Interviewer: How does a binder cover greasy side chains when acidic and basic ones lie close by? That is the problem at this site on a LytTR family transcriptional regulator from Parabacteroides.

The target: MEILILKENSFVCSHKGGLVTFSYEDLVSIECEKPLIRLRLNEMTISIKTTLCNIENHLDVFFVRVNRQVIVNMKYAIQIISNPKEDRIQLKNGLEYKISERKKRNVRLSFLQYV

The starting nanobody: QVQLQESGGGLVQAGGSLRLSCVASGRTDSDYNTVWFRQAPGKERKFVAAIRSEFTRYAESVKGRFTISRDNAKNTVHLQMNSLKPEDTAVYYCHSDDFSTFKDYWGKGTQVTVSS

Predicted structure:
Amino acid sequence: MEILILKENSFVCSHKGGLVTFSYEDLVSIECEKPLIRLRLNEMTISIKTTLCNIENHLDVFFVRVNRQVIVNMKYAIQIISNPKEDRIQLKNGLEYKISERKKRNVRLSFLQYV
Amino acid sequence: QVQLQESGGGLVQAGGSLRLSCVASGRTDSDYNTVWFRQAPGKERKFVAAIRSEFTRYAESVKGRFTISRDNAKNTVHLQMNSLKPEDTAVYYCHSDDFSTFKDYWGKGTQVTVSS
């Protein structure tokens, strides 16, 4: 478990025996895998034991939930891929996530605004 | 269950002001994403403004004229619309999303008509 300290504009975590800091805007996506939250950055992933409630107040409006597990930073979105069974969102770091039917309209509108 | 109710729409002359409200009944927390969209007849629904916590964002077409704000005590988000133009004529919808409950909600909309 890495140590996470949440500051106003950044967060601090333990990495390779030292401390590193990241801006919240460096987050590409957040994956909720109880009891962990996985923070996806461009070139690394940080897993911490916390709740989304502890982080969400620090997330700008361009962070959008796309399904039950995943919140996406729309600044990293490339495209929405549609097929008959599901929509997916493709991100600049190569990750793709399903878009649940309930979130489809909001995700599409957010994509048009922030990408 | 959360329900959203928009109010404050109406007919106004160009250059005038309106204040829209979006009341979220049934919600107990105050820190969720709220977005105003608008839709003109025959057009796609478009982003207007968003608020979460201390963060706000505006469509370029409304910056400096519209202000989004939150009254946490009343579970209400406001959109103050000043210097209104005929192109602001639309049905205005609020949307609310709570990261923790996975649910999102849409209001039924309120009509804003700006005459020249």

Designer: Every structure and binding effect here is predicted, not measured. Numbering runs sequentially along each chain, without an antibody scheme. Each mutant is compared with its parent, the best design so far.

Interviewer: Does the R57S/Y58R mutant bind less well than the starting nanobody?

Designer: Yes, far less well, by prediction. In the parent's CDR2, R57 pairs with target D60 and lies against V61, F62 and Y114, while binder Y58 grazes target Q113. The mutant cannot be placed reliably, and neither mutation can be singled out.

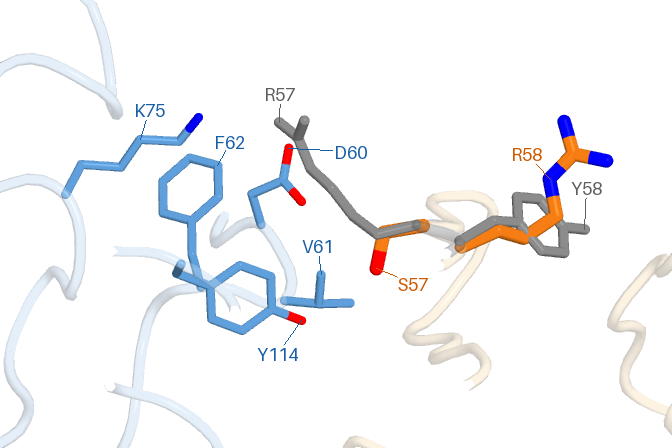
R57S/Y58R overlaid on the parent's pose, with old side chains gray, new ones orange, and target residues including D60, F62 and Y114 blue. Only one of the repeated predictions is pictured each time, with dashes for its possible hydrogen bonds; the description keeps to bonds found in a majority of the models.

Interviewer: Could K103R/D104W cost the binder some grip?

Designer: Yes, the predicted grip loosens greatly, leaving no dependable pose. In CDR3, the parent's K103 hardly meets the target, but D104 forms a salt bridge with the target's own K103. Bulky tryptophan may fit that polar patch poorly.

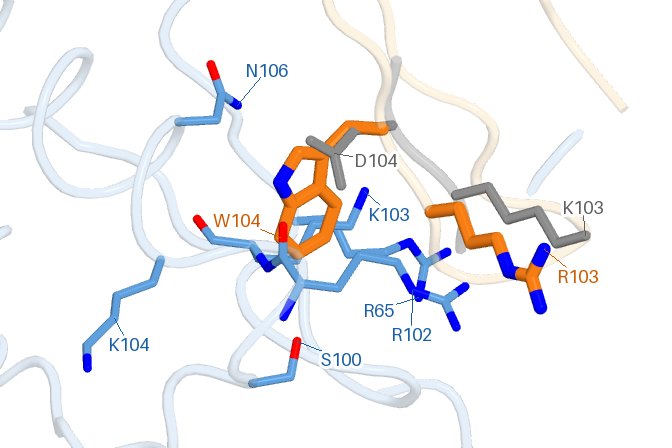
K103R/D104W overlaid on the parent's pose, near target R102, K103 and N106.

Interviewer: Say we engineer in D31S/R57H. Gain, loss or no real change?

Designer: A predicted gain, making this the parent. In CDR1, serine replaces an acid close to target E56 and hydrogen-bonds to that glutamate. Histidine gives up the bridge to target D60 but removes a positive charge near K75, keeps F62 and Y114, and hydrogen-bonds to Q113. Either mutation may help by easing repulsion.

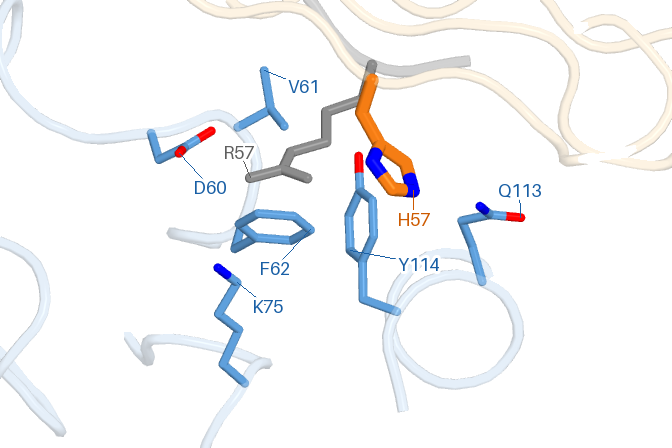
R57H among target D60, F62, K75, Q113 and Y114.

Interviewer: Does F55E/T101Y retain less affinity than the parent?

Designer: Yes, much less is predicted, with no credible pose. Binder F55 rests on target H58, L59 and D60, whereas CDR3's T101 only brushes target R65. Putting an acid beside D60 in place of a ring plausibly hurts, though the tyrosine may too.

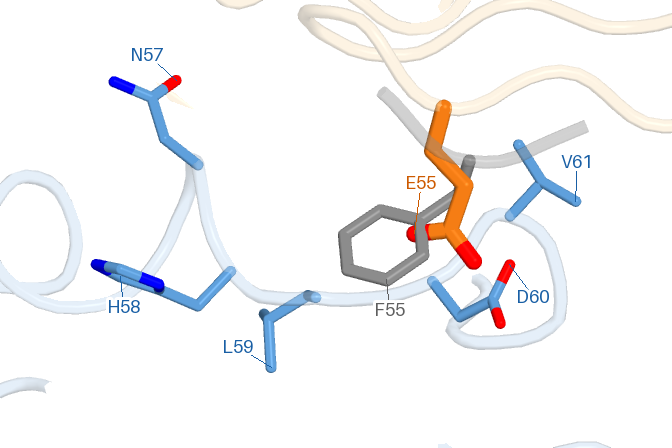
F55E beside target H58, L59 and D60.

Interviewer: True or false: R52I/H57W boosts affinity.

Designer: False; computed affinity falls steeply, and the pose is uncertain. Isoleucine cannot reproduce the hydrogen bond from CDR2's R52 to the backbone of target L59, and tryptophan may be too large for histidine's place beside target Q113.

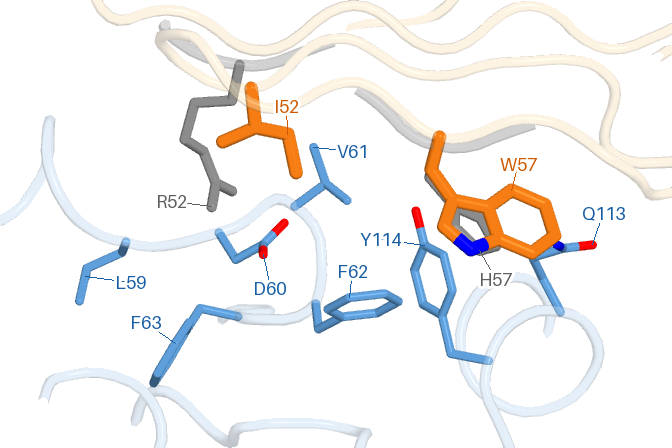
R52I/H57W overlaid on the parent's pose, near target L59, F62, Q113 and Y114.

Interviewer: Does F99M weaken or strengthen the association?

Designer: Neither, in the model, so F99 stays. This CDR3 residue occupies a hydrophobic pocket of target L52, L59, F63 and I71. Methionine reaches all four and keeps the backbone hydrogen bond to target R65, suggesting that the ring is dispensable.

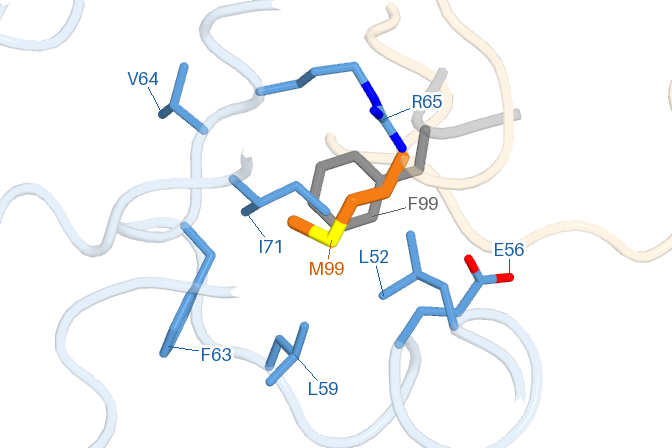
F99M among target L52, L59, F63 and I71.

Interviewer: Does the N33I mutant bind less well than the parent?

Designer: No, about as well, by prediction. CDR1's N33 skims target V61. Isoleucine settles against it, but binder F99 loses touch with target L52, perhaps offsetting that. N33 stays.

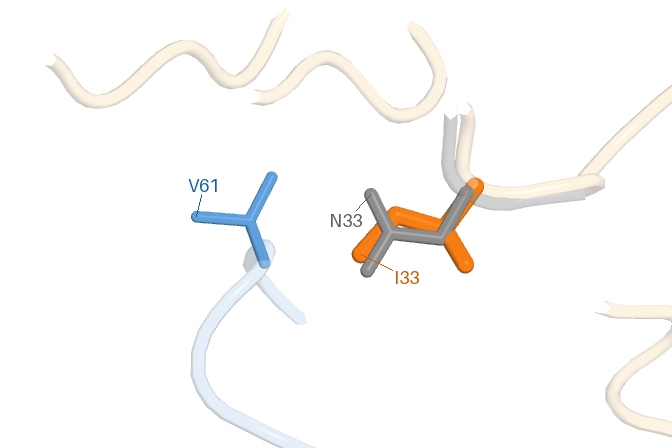
N33I beside target V61.

Interviewer: Could D98R loosen the binder's grip?

Designer: No, the modelled grip tightens, and D98R carries forward. The aspartate has no lasting contact, while arginine forms a salt bridge with target E56. Binder S31 loses its hydrogen bond to E56, but the backbones of binder F99 and S100 each gain one. Matching the charge probably helps seat CDR3.

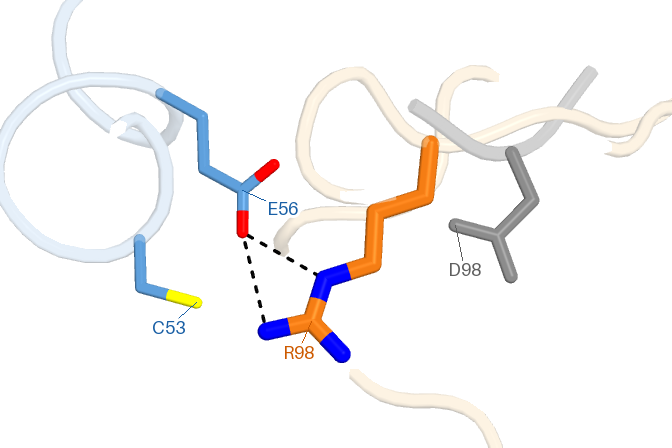
D98R near target C53 and E56.

Interviewer: Suppose we introduce F55Q/D104T. Gain, loss or little change?

Designer: A large predicted loss, without a trustworthy pose. The mutations remove both the ring lying on target H58, L59 and D60 and the acid now paired with target R102. Their effects cannot be separated.

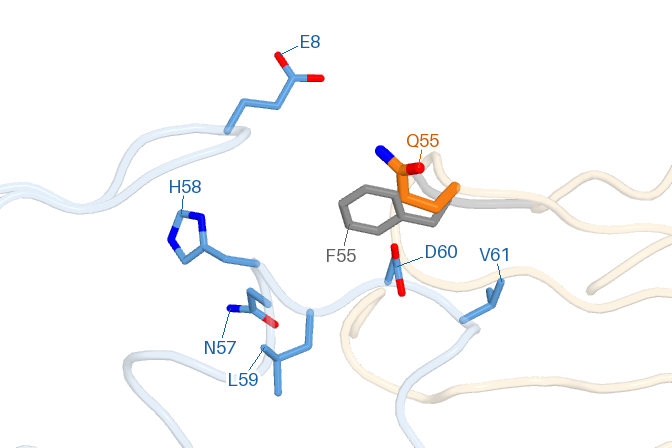
F55Q near target H58, L59 and D60.

Interviewer: Does F99L retain less affinity?

Designer: No, it is predicted to hold more, and becomes the parent. Leucine keeps target L59, F63, V64 and I71, adds L52, and preserves the backbone bonds to E56 and R65. Binder S100 also reaches target L52. A compact, branched side chain seems to fit this pocket better.

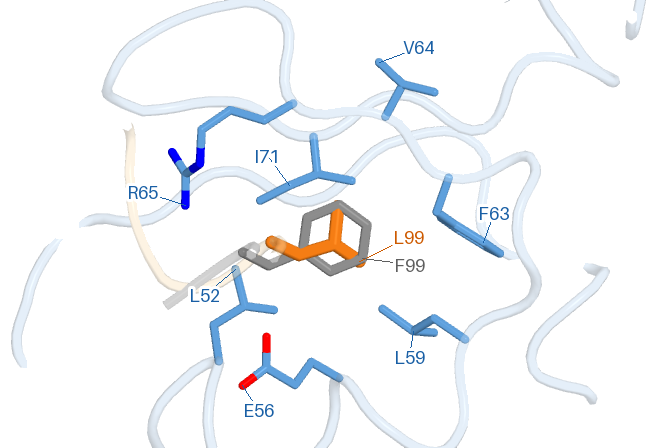
F99L among target L52, L59, F63, V64 and I71.

Interviewer: True or false: S100W/K103Q raises affinity.

Designer: False; expected affinity goes down. Like serine, tryptophan touches target L52 and C53 and hydrogen-bonds to E56, but the additional backbone bond to E56 disappears. Binder position 103 remains peripheral. The lost bond may matter, though this pair cannot establish that.

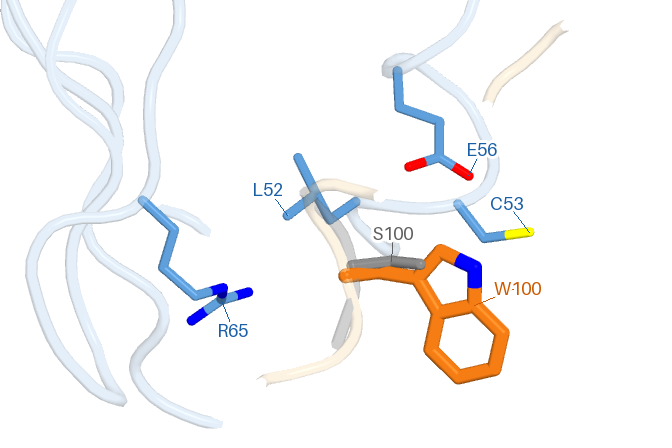
S100W beside target L52, C53 and E56.

Interviewer: Does K103D/D104Q weaken or strengthen the association?

Designer: It strengthens it in the model, and both mutations carry forward. In this parent, both original residues only graze target R102 and K103. Glutamine now hydrogen-bonds to the backbone of target R102. The new aspartate makes little contact, although its charge may suit these basic surroundings.

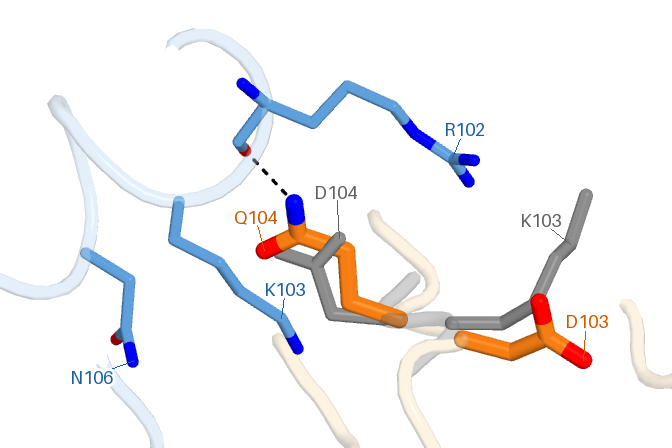
K103D/D104Q near target R102, K103 and N106.

Interviewer: Does the L99M mutant bind less well than this parent?

Designer: Yes, predicted binding is weaker. Methionine loses target L52 and V64 and the backbone bond to E56. A new salt bridge from binder D103 to target R102 apparently cannot compensate. This agrees with methionine matching phenylalanine, which leucine surpasses.

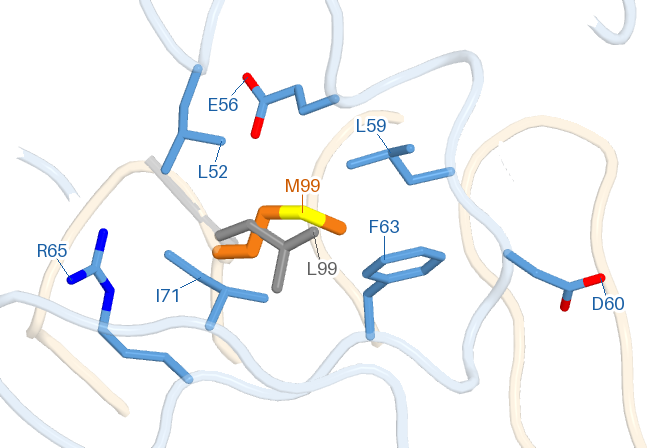
L99M among target L52, E56, L59, F63 and I71.

Interviewer: Could R52T/F55Y cost some grip?

Designer: Yes, the computed grip loosens sharply, and no convincing pose emerges. Binder R52 hydrogen-bonds to the backbone of target L59 and D60 and leans on V61. Threonine is probably too short for that. Tyrosine keeps a ring for the same target stretch, but its hydroxyl may bring its own cost.

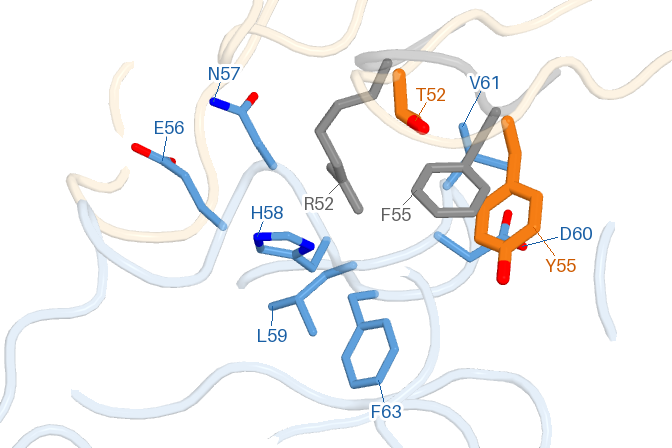
R52T/F55Y overlaid on the parent's pose, along target H58, L59, D60 and V61.

Interviewer: Say we make S100N. Gain, loss or no real change?

Designer: A predicted loss. Asparagine keeps target L52 and C53 and a hydrogen bond to E56, yet binder positions 99 and 100 both lose their backbone bonds to that glutamate. Together with the tryptophan mutant, this suggests that serine's small size lets the loop lie close.

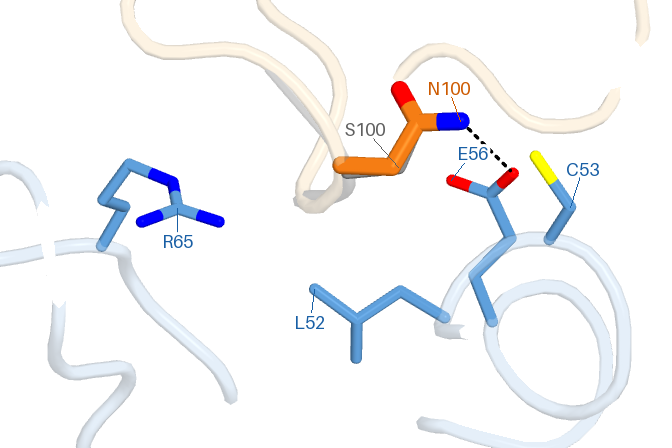
S100N beside target L52, C53 and E56.

Interviewer: Does L99Q retain less affinity than the parent?

Designer: Yes, less is expected. Glutamine hydrogen-bonds to the backbone of target F63 and still meets I71, but gives up packing against L52, L59, F63 and V64, along with the backbone bond to E56. A polar amide seems a poor match for this oily pocket.

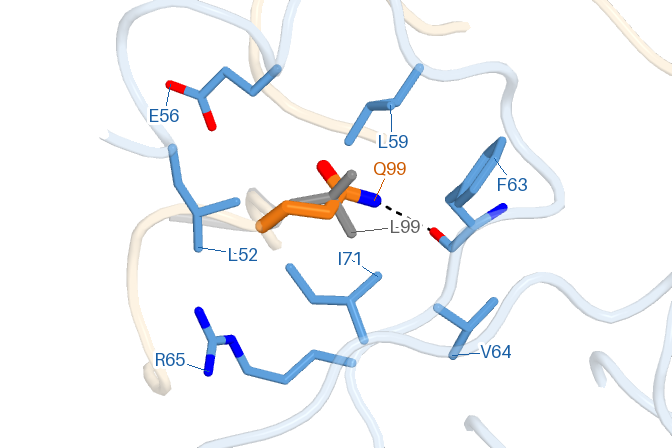
L99Q among target L52, L59, F63, V64 and I71.

Interviewer: True or false: A50M/S53Y improves affinity.

Designer: False; predicted affinity drops a long way. In CDR2, methionine still touches target V61, and tyrosine still touches target N57 but loses serine's hydrogen bond to its backbone. Binder S31 also lets go of target E56 and N57, and framework F47 of target Y114. The added bulk may shift the nanobody.

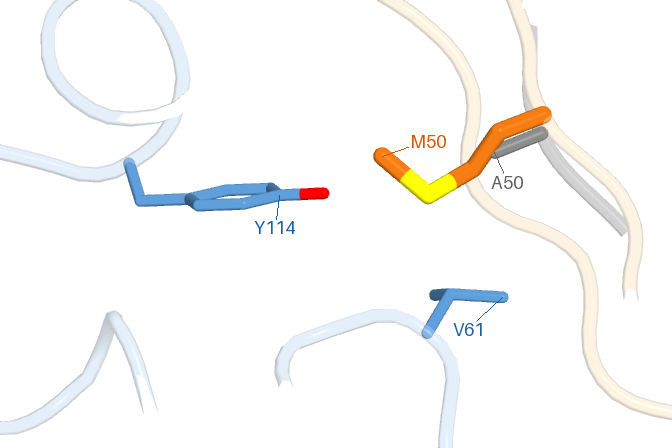
A50M near target V61 and Y114.

Interviewer: Which design comes out best overall?

Designer: The one carrying D31S/R57H/D98R/F99L/K103D/D104Q. It is predicted to bind far better than the start, with a confidently modelled interface.

Its sequence: QVQLQESGGGLVQAGGSLRLSCVASGRTDSSYNTVWFRQAPGKERKFVAAIRSEFTHYAESVKGRFTISRDNAKNTVHLQMNSLKPEDTAVYYCHSDRLSTFDQYWGKGTQVTVSS

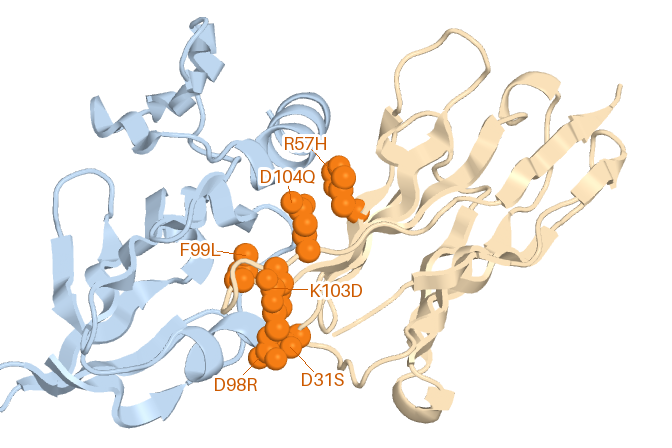
The final complex, with the target pale blue, the binder pale orange, and side chains that differ from the start as orange spheres.

Interviewer: What does this target want from a binder?

Designer: In CDR3, the predictions favor arginine at 98 to pair with target E56, leucine at 99 for the hydrophobic pocket, and a small serine at 100, with backbone bonds to E56 intact. Single mutations support each choice. Evidence from pairs favors binder S31 near target E56, binder H57 against target Q113, and binder D103 with Q104 by the basic helix.

The models also favor keeping the binder's R52 and F55 along target L59 and D60, and small residues at 50 and 53, although these change only in pairs. Binder F37, F47, F102 and W106 supply aromatic packing that no mutant probes. The predictions argue against a polar amide in the pocket, an acid facing E56, and extra bulk where the loops lie close to the target.